Substitutions in a minibinder against a carrot TF-B3 domain protein

The target is a TF-B3 domain-containing protein from Daucus carota subsp. sativus.

Target sequence: MDLSGVVVEKFIKILTIADMESDEMKLPGKIISKYGNLIPNTFLLKFLNGYEVPVMHNEENGTISGLSTVYADLDLKVGEMLVFEFDGSMHFNVYVIGTDRLEIEYPCVVHQFQKTRPRNGISLPLKYHTRFLV

Starting binder: MKIIIDIKGKDRPRKTPDDGTEIYAIISEEEDGSTFSYKSKNTKLTKSEIIELIVSAYLEAIQ

The two are predicted to dock like this:
């Protein structure tokens, strides 16, 4: 029994032009300090719509790479925000917040949960709708 | 710098459901990135919805 989020440090990345031109992202020092030794060399980013993508952790540089695929597949834009949450094992949950401060409507993307899939296969459910106020 | 987001009752930074939901978040803004943690209580909101509220309040605070 826990209060949600109490033990999990999350980090925020607002996408810049430089980020979108790079395959890499630097992890904040606090995330490295808390989780750096728990993050495997290869792990998954998992999005709310079921999209998963493998990324690589470079312990020497404190970065993750493989993000170009994410930006393209989800049609992400400069100014959008990614929120990363380590799940304690093999993946980060990722939440994408649009420039309107609402979670985006994730595109219909079908990717293999284990790394690769044929392009644009469709099997995902209807896009998730986030309520601004409940 | 630390930013505190405390959502309950009339102290809410944004209109939120009046269903007893309490959310308390601390955001640490450092040169090497922004991190946060939160706790919530008495809520029917999903984690995604909670994160959306926290992020929205954070963005308002830093404008």
């Amino acid at each position: 029994m826990d209060l949600s989020g109490v033990v999990v440090e999350k980090f925020i990345k607002i996408l810049t032009i430089a980020d979108m031109e790079s395959d890499e992202m630097k992890l904040p020092g606090k995330i490295i300090s808390k989780y750096g030794n728990l993050i495997p060399n290869t792990f998954l980013l998992k999005f709310l719509n079921g999209y998963e993508v493998p990324v690589m952790h470079n312990e020497e540089n404190g970065t993750i790479s493989g993000l170009s695929t994410v930006y393209a597949d989800l049609d992400l834009k400069v100014g959008e925000m990614l929120v990363f949450e380590f799940d304690g094992s093999m993946h980060f949950n990722v939440y994408v917040i649009g420039t309107d401060r609402l979670e985006i409507e994730y595109p219909c993307v079908v990717h293999q949960f284990q790394k690769t899939r044929p392009r644009n296969g469709i099997s995902l459910p209807l896009k998730y709708h986030t309520r601004f106020l409940v | 710098m630390k930013i505190i987001i405390d959502i309950k009752g009339k102290d809410r930074p944004r209109k939120t459901p009046d269903d007893g939901t309490e959310i308390y978040a601390i955001i640490s803004e450092e040169e090497d990135g922004s991190t946060f943690s939160y706790k919530s209580k008495n809520t029917k909101l999903t984690k995604s919805e909670i994160i959306e509220l926290i992020v929205s309040a954070y963005l308002e605070a830093i404008q």

All structures here are computed, and every effect on binding reflects a model's judgment of the interface rather than a measurement.

The first step gives the binder tyrosine in place of Phe36, glutamate in place of Tyr38 and arginine in place of Glu49. Phe36 pairs its backbone with the target's Lys10 and rests against Ile12 and Val83. Tyr38, on the same strand, touches the target's Val6 and Lys10, while Glu49 has no steady partner. The predicted loss is large, and the model cannot place the binder reliably. A hydroxyl in Phe36's greasy site or the loss of Tyr38's ring could be responsible. The starting design remains the baseline.

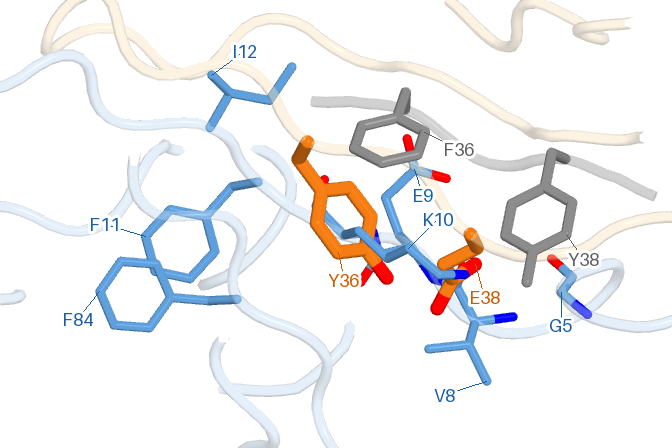
Tyrosine at binder position 36 and glutamate at 38 near the target's Lys10 and Ile12, with old side chains gray, new ones orange and target residues blue. Only one of the repeated predictions is pictured each time, with dashes for its possible hydrogen bonds; the text goes by what most predictions agree on, which may be fewer bonds.

Next come tryptophan in place of Phe36 and lysine in place of both Ser37 and Ser40, which only graze the target's N-terminal stretch. The variant is far less likely to bind, by the model, and has no dependable pose. The indole may be too bulky for the site.

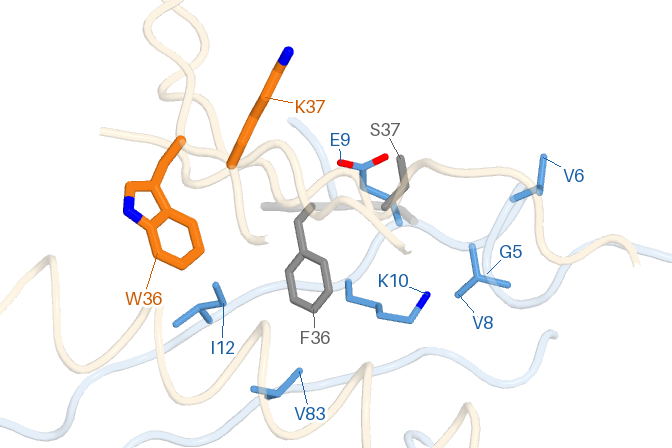
Tryptophan at 36 and lysine at 37 near the target's Val8, Lys10 and Ile12.

The third step puts threonine in place of Ser48, glycine in place of Leu53, methionine in place of Leu59 and aspartate in place of Gln63. Helical Ser48 meets the target's Tyr95 and Glu103, and Leu59 its Met81 and Arg101; the other two barely reach it. The set is predicted to be harmful. The binder shifts, and although Met59 adds the target's Ile14, Thr48 loses Tyr95 and the hydrogen bond to Glu103. Glycine may also loosen the helix.

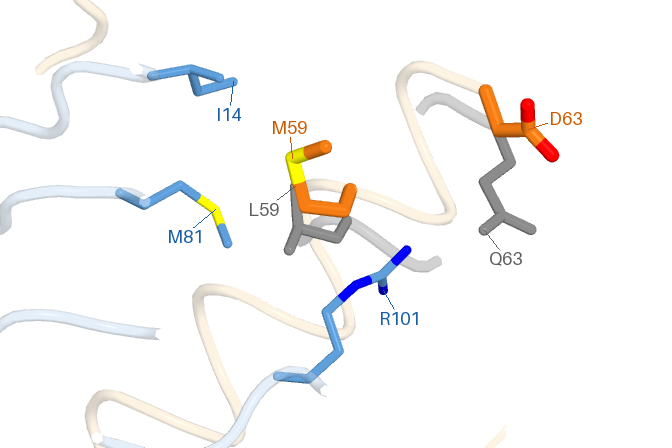
Methionine at 59 and aspartate at 63 with the target's Ile14, Met81 and Arg101.

Glycine in place of Phe36 arrives with leucine in place of Ser37, methionine in place of Ser40 and glutamate in place of Ser56, which lies against the target's Arg101. These are predicted to be severely damaging, and no clear pose emerges. Glycine removes the packing ring and is a poor strand former, so it is the natural suspect.

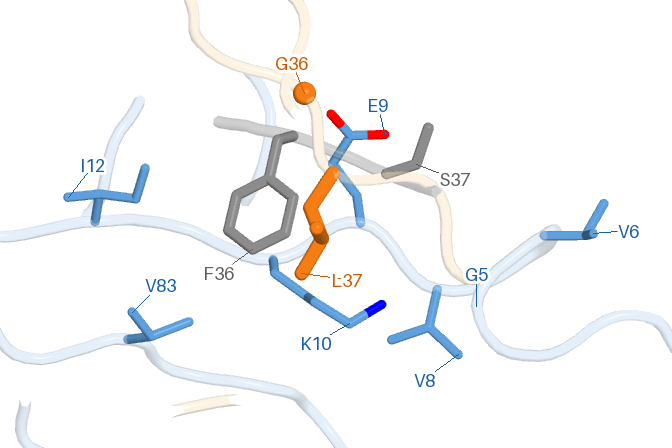
Glycine at 36 and leucine at 37 near the target's Lys10, Ile12 and Val83.

Step five uses lysine in place of Leu45, valine in place of Ile51 and alanine in place of Leu59. Leu45 sits in a loop without steady contact, whereas Ile51 covers the target's Val83 and Tyr95, and Leu59 its Met81. A large predicted loss follows, with the docking uncertain. Shortening both side chains probably leaves the helix's hydrophobic face underfilled.

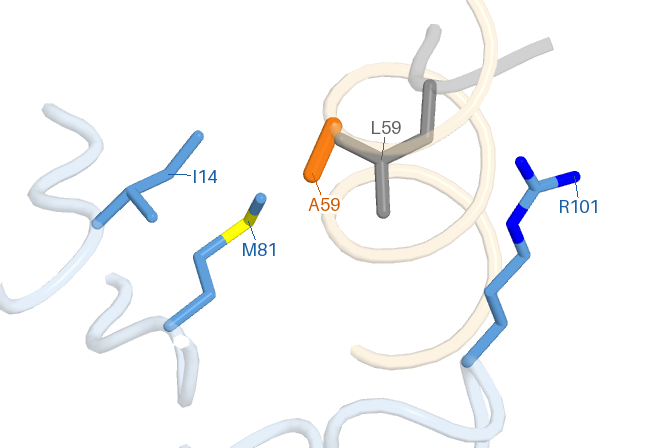
Alanine at 59 beside the target's Ile14, Met81 and Arg101.

The binder then takes lysine in place of Pro17, isoleucine in place of Tyr38, glutamate in place of Leu45 and aspartate in place of Glu52. Besides Tyr38, only Glu52 engages the target, touching Leu102 and hydrogen-bonding to the backbone of Glu103. The combination is predicted to be strongly deleterious. With no trustworthy pose, I can only suggest that isoleucine mimics the ring poorly or that aspartate falls short.

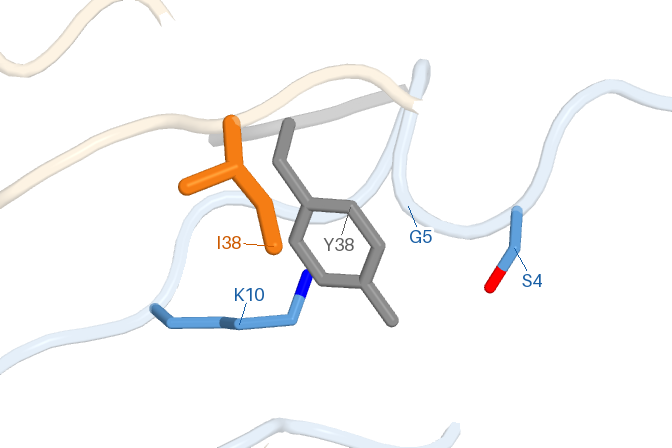
Isoleucine at 38 near the target's Ser4, Gly5 and Lys10.

Step seven brings lysine in place of Tyr38, glutamine in place of Glu52 and leucine in place of Lys39, which lies along the target's Leu3 and Val6. By the model, binding becomes much less likely, and the placement is unresolved. Lysine at 38 would put a positive charge beside the target's Lys10, though the three effects cannot be separated.

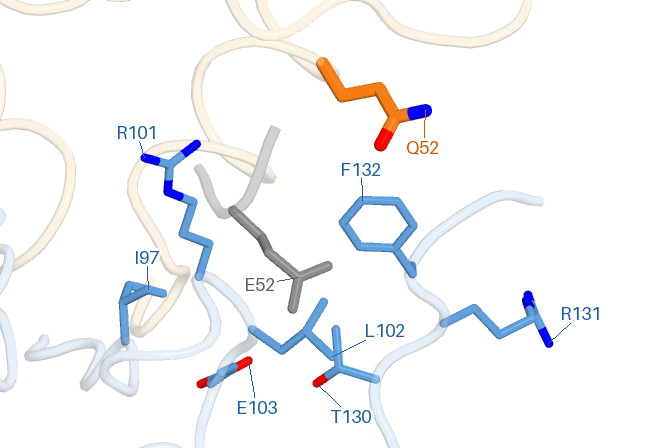
Glutamine at 52 near the target's Arg101, Leu102 and Glu103.

The following step has tryptophan in place of Arg14, leucine in place of Pro17, and glutamine in place of both Leu59 and Glu60. The first two are loop residues off the interface; Glu60 forms a salt bridge with the target's Arg101. This is predicted to be damaging. The binder docks differently, Gln59 touches the target's Arg101 but not Met81, and Gln60 finds no partner. Losing both a hydrophobic contact and a charge pair plausibly explains it.

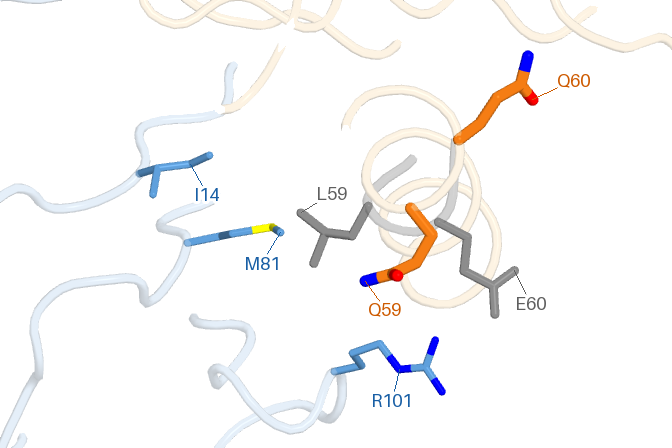
Glutamines at 59 and 60 with the target's Ile14, Met81 and Arg101.

Step nine combines tyrosine in place of Phe36 with phenylalanine in place of both Tyr58 and Leu59. Tyr58, like Phe36, leans on the target's Ile12. Conservative as they look, the substitutions are predicted to be very harmful, leaving no credible pose. The patch under these residues may have little room for extra atoms.

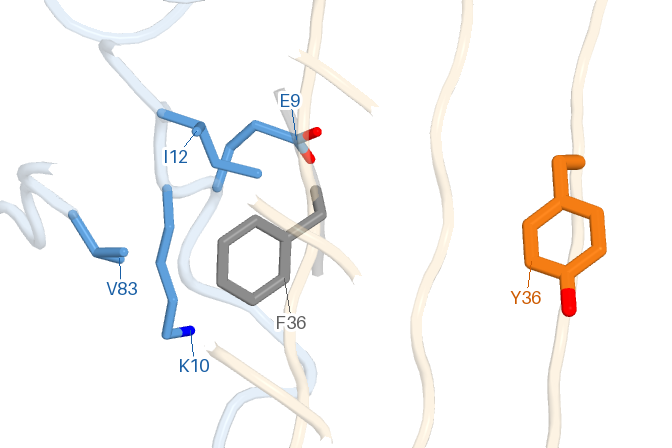
Tyrosine at 36 beside the target's Lys10, Ile12 and Val83.

Now come tryptophan in place of Arg14, leucine in place of Lys15, glycine in place of Lys41 and arginine in place of Glu52. Apart from Glu52's hold on the target's Leu102 and Glu103, the only contact is Lys41 brushing Leu3. The result is a large predicted loss without a reliable pose. Arginine might be repelled by the target's nearby Arg101, but that is conjecture.

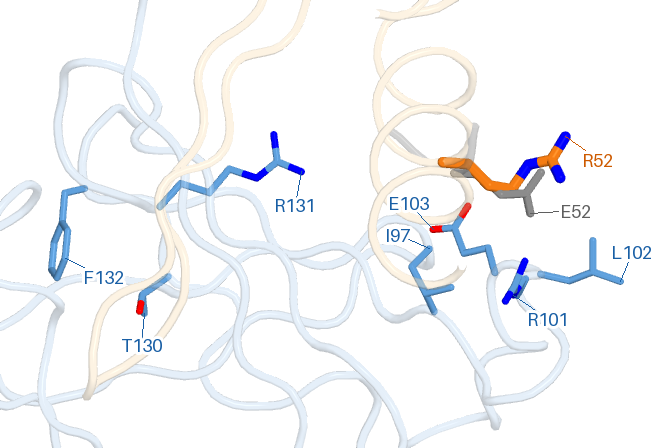
Arginine at 52 near the target's Arg101, Glu103 and Arg131.

Step eleven introduces valine in place of Thr35, arginine in place of Lys41 and aspartate in place of Glu60, the partner of the target's Arg101. Thr35 hydrogen-bonds to the target's Glu9 and nestles against Pro28, Lys30 and Ile31. The trio is predicted to be beneficial and becomes the baseline. Val35 keeps the packing without the hydrogen bond, Asp60 keeps the salt bridge, and Arg41 has no steady contact. The binder's Glu30 now bonds to the target backbone at Gly29 and Lys30, while its Asp32 lets go of Pro28 and Gly29. Valine may better suit this largely nonpolar niche, though it is not tested alone.

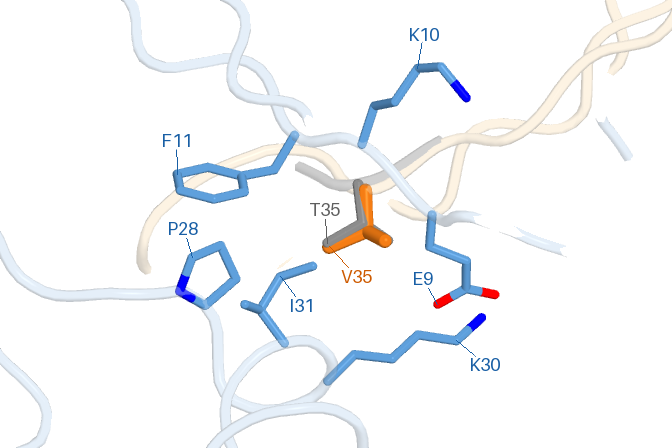
Valine at 35 among the target's Glu9, Pro28, Lys30 and Ile31.

Onto that go valine in place of Lys2, glycine in place of Pro17, threonine in place of Ser28 and asparagine in place of Asp32. Lys2 and Pro17 make no steady contact, Ser28 skims the target's Lys30, and Asp32 touches its Lys13 and Lys26. This is a predicted gain, and all four are carried forward. Val2 pairs its backbone with the target's Leu133 and packs against it, Thr28 settles onto Lys30, and Asn32 retains only Lys26. Valine and threonine both favor strands, which may help the binder's first strand join the target's C-terminal one.

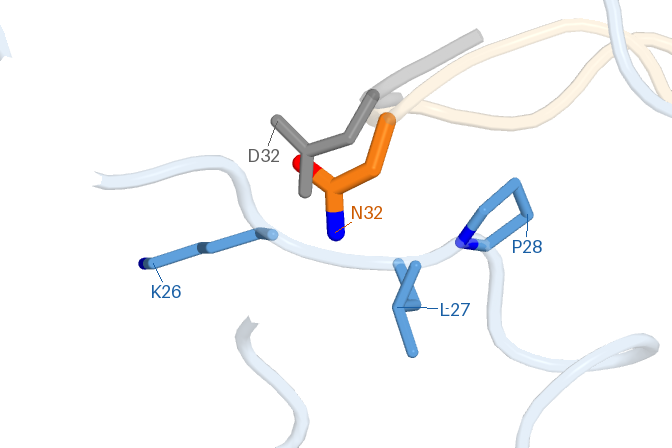
Asparagine at 32 beside the target's Lys26, Leu27 and Pro28.

Step thirteen places leucine in place of Thr16, asparagine in place of Ile26 and glutamate in place of Tyr38. Only Tyr38 has a steady target contact, with Lys10. The variant is much less likely to bind, by the model, and cannot be docked with confidence. A possible charge pair seems not to replace the ring, although asparagine could also disturb the binder's own fold.

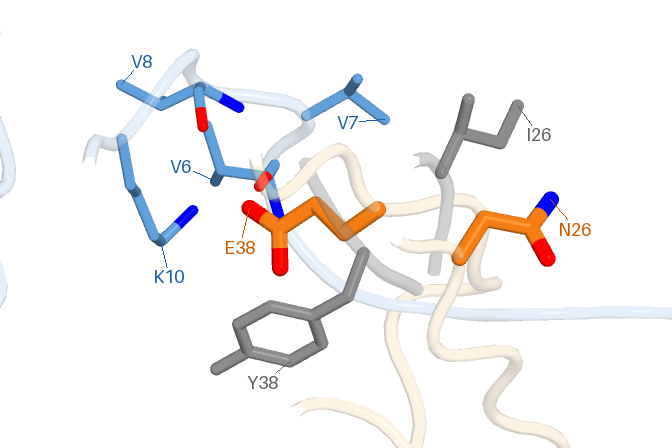
Glutamate at 38 and asparagine at 26, with the target's Val6, Val8 and Lys10.

Next are tyrosine in place of Asp6, serine in place of Glu30, proline in place of Leu53 and arginine in place of Ala61. Glu30 spans the target's Pro28 to Lys30, Leu53 touches its Leu126, and the others graze its C-terminal strand. Together they are predicted to be deleterious. In a shifted pose, Ser30 keeps the hydrogen bonds but packs less, and the other three lose contact. Proline probably distorts the helix too.

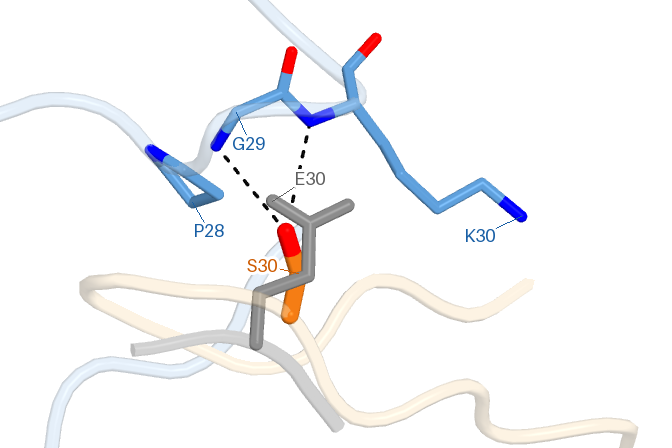
Serine at 30 with the target's Pro28, Gly29 and Lys30.

Step fifteen has alanine in place of Phe36, arginine in place of Lys39 and tryptophan in place of Val55. Phe36 now also touches the target's Phe11, Lys39 meets Leu3 and Val7, and Val55 sits on Met81 and Ile97. The predicted loss is severe, with no convincing pose. Alanine likely leaves a cavity, while tryptophan may crowd its site.

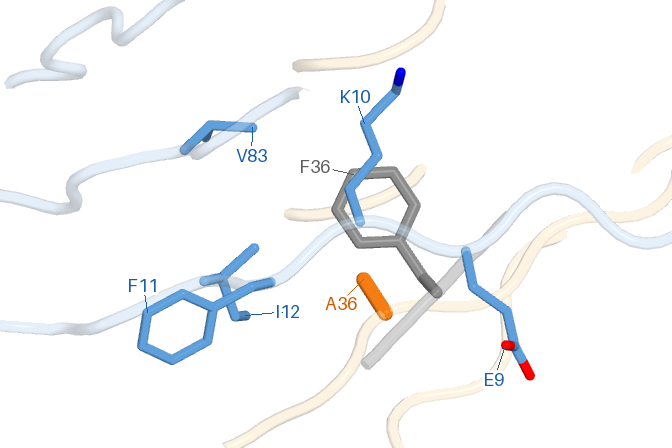
Alanine at 36 near the target's Phe11, Ile12 and Val83.

Then come proline in place of Ser34, asparagine in place of Ser37 and glutamine in place of Glu52. Ser34 pairs its backbone with the target's Ile12, Ser37 is peripheral, and Glu52 lies close to the like-charged Glu103. The set is predicted to be neutral, and the baseline stays. Pro34 keeps the backbone bond, Asn37 bonds to the target's Val8 and Lys10, and Gln52 still holds Leu102 and the Glu103 backbone. Position 52 apparently needs no charge, which points to the other substitutions in step seven.

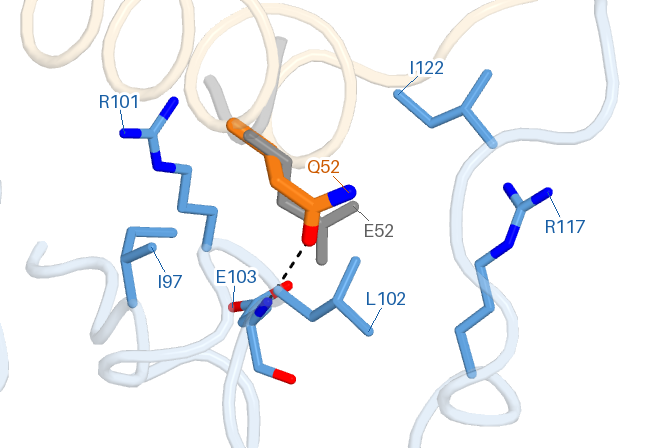
Glutamine at 52 beside the target's Leu102 and Glu103.

Step seventeen makes glutamate in place of Lys8, alanine in place of Ser34 and isoleucine in place of Val35. Lys8 pairs its backbone with the target's Lys127, and the other two touch its Ile12 and its niche at Pro28, respectively. These are predicted to be harmful. Ala34 and Ile35 keep their partners, but the binder shifts, Glu8 comes away, and Phe36 leaves the target's Phe11. Weaker strand pairing at position 8 may be the cause.

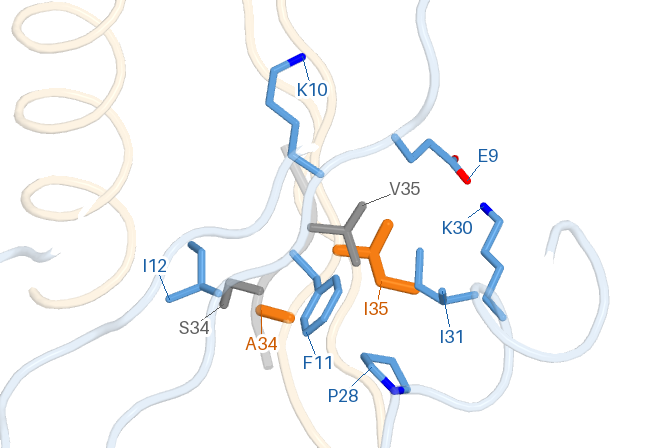
Isoleucine at 35 and alanine at 34 with the target's Ile12, Pro28 and Ile31.

Another step puts aspartate in place of Glu30, tyrosine in place of Ser34 and asparagine in place of Lys39, at contacts with the target's Pro28 to Lys30, Ile12, and Leu3 and Val7, respectively. They are predicted to be highly damaging. The pose moves, Asp30 keeps its hydrogen bonds but packs only on the target's Pro28, Asn39 merely grazes Val6, and Val35 loses Glu9. The shorter side chains probably cover too little surface.

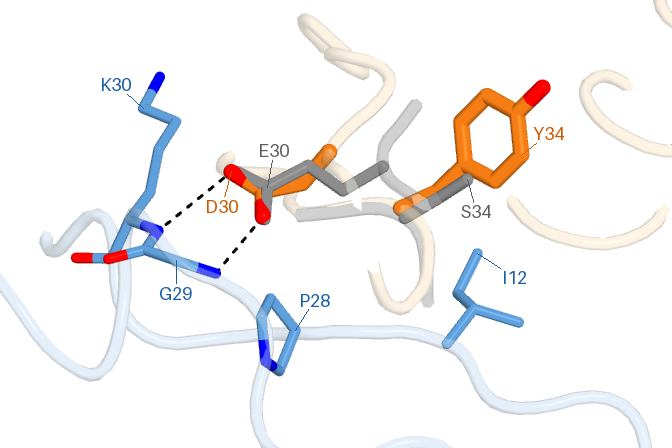
Aspartate at 30 and tyrosine at 34 with the target's Ile12, Pro28 and Lys30.

The best design is the baseline from step twelve, carrying Val2, Gly17, Thr28, Asn32, Val35, Arg41 and Asp60. By the model, it is far more likely to bind than the start, and its interface is confidently predicted.

Final binder: MVIIIDIKGKDRPRKTGDDGTEIYAIITEEENGSVFSYKSRNTKLTKSEIIELIVSAYLDAIQ

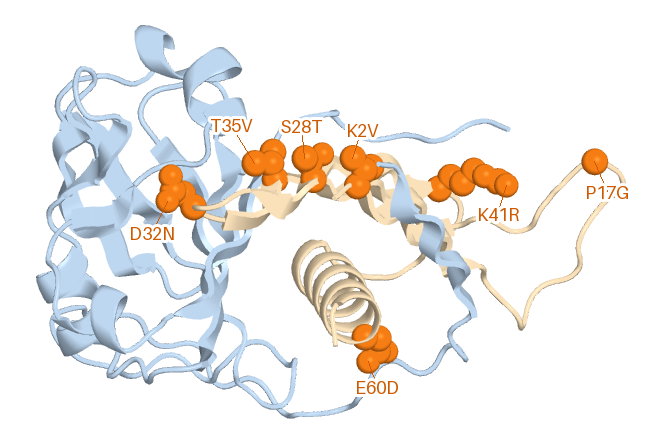
The final complex, with the target pale blue, the binder pale orange and side chains that differ from the start as orange spheres.

The predictions favor a binder that pairs strands with the target twice, through binder residues 34 to 40 along the target's Ser4 to Ile12, and residues 2 to 8 along its Lys127 to Leu133. They favor valine at binder positions 2 and 35, phenylalanine at 36, tyrosine at 38, and long side chains at 30 and 39. On the helix, they favor Ile51, Val55 and Leu59 over the target's Met81, Val83, Tyr95 and Ile97, flanked by Lys47 against the target's Glu85 and an acid at 60 against its Arg101. Position 52 appears to accept glutamate or glutamine. Replacing Phe36 or Tyr38, resizing the helix's hydrophobic residues, and putting glycine or proline mid-helix all accompany predicted losses and are best avoided, though none of these substitutions is tested in isolation.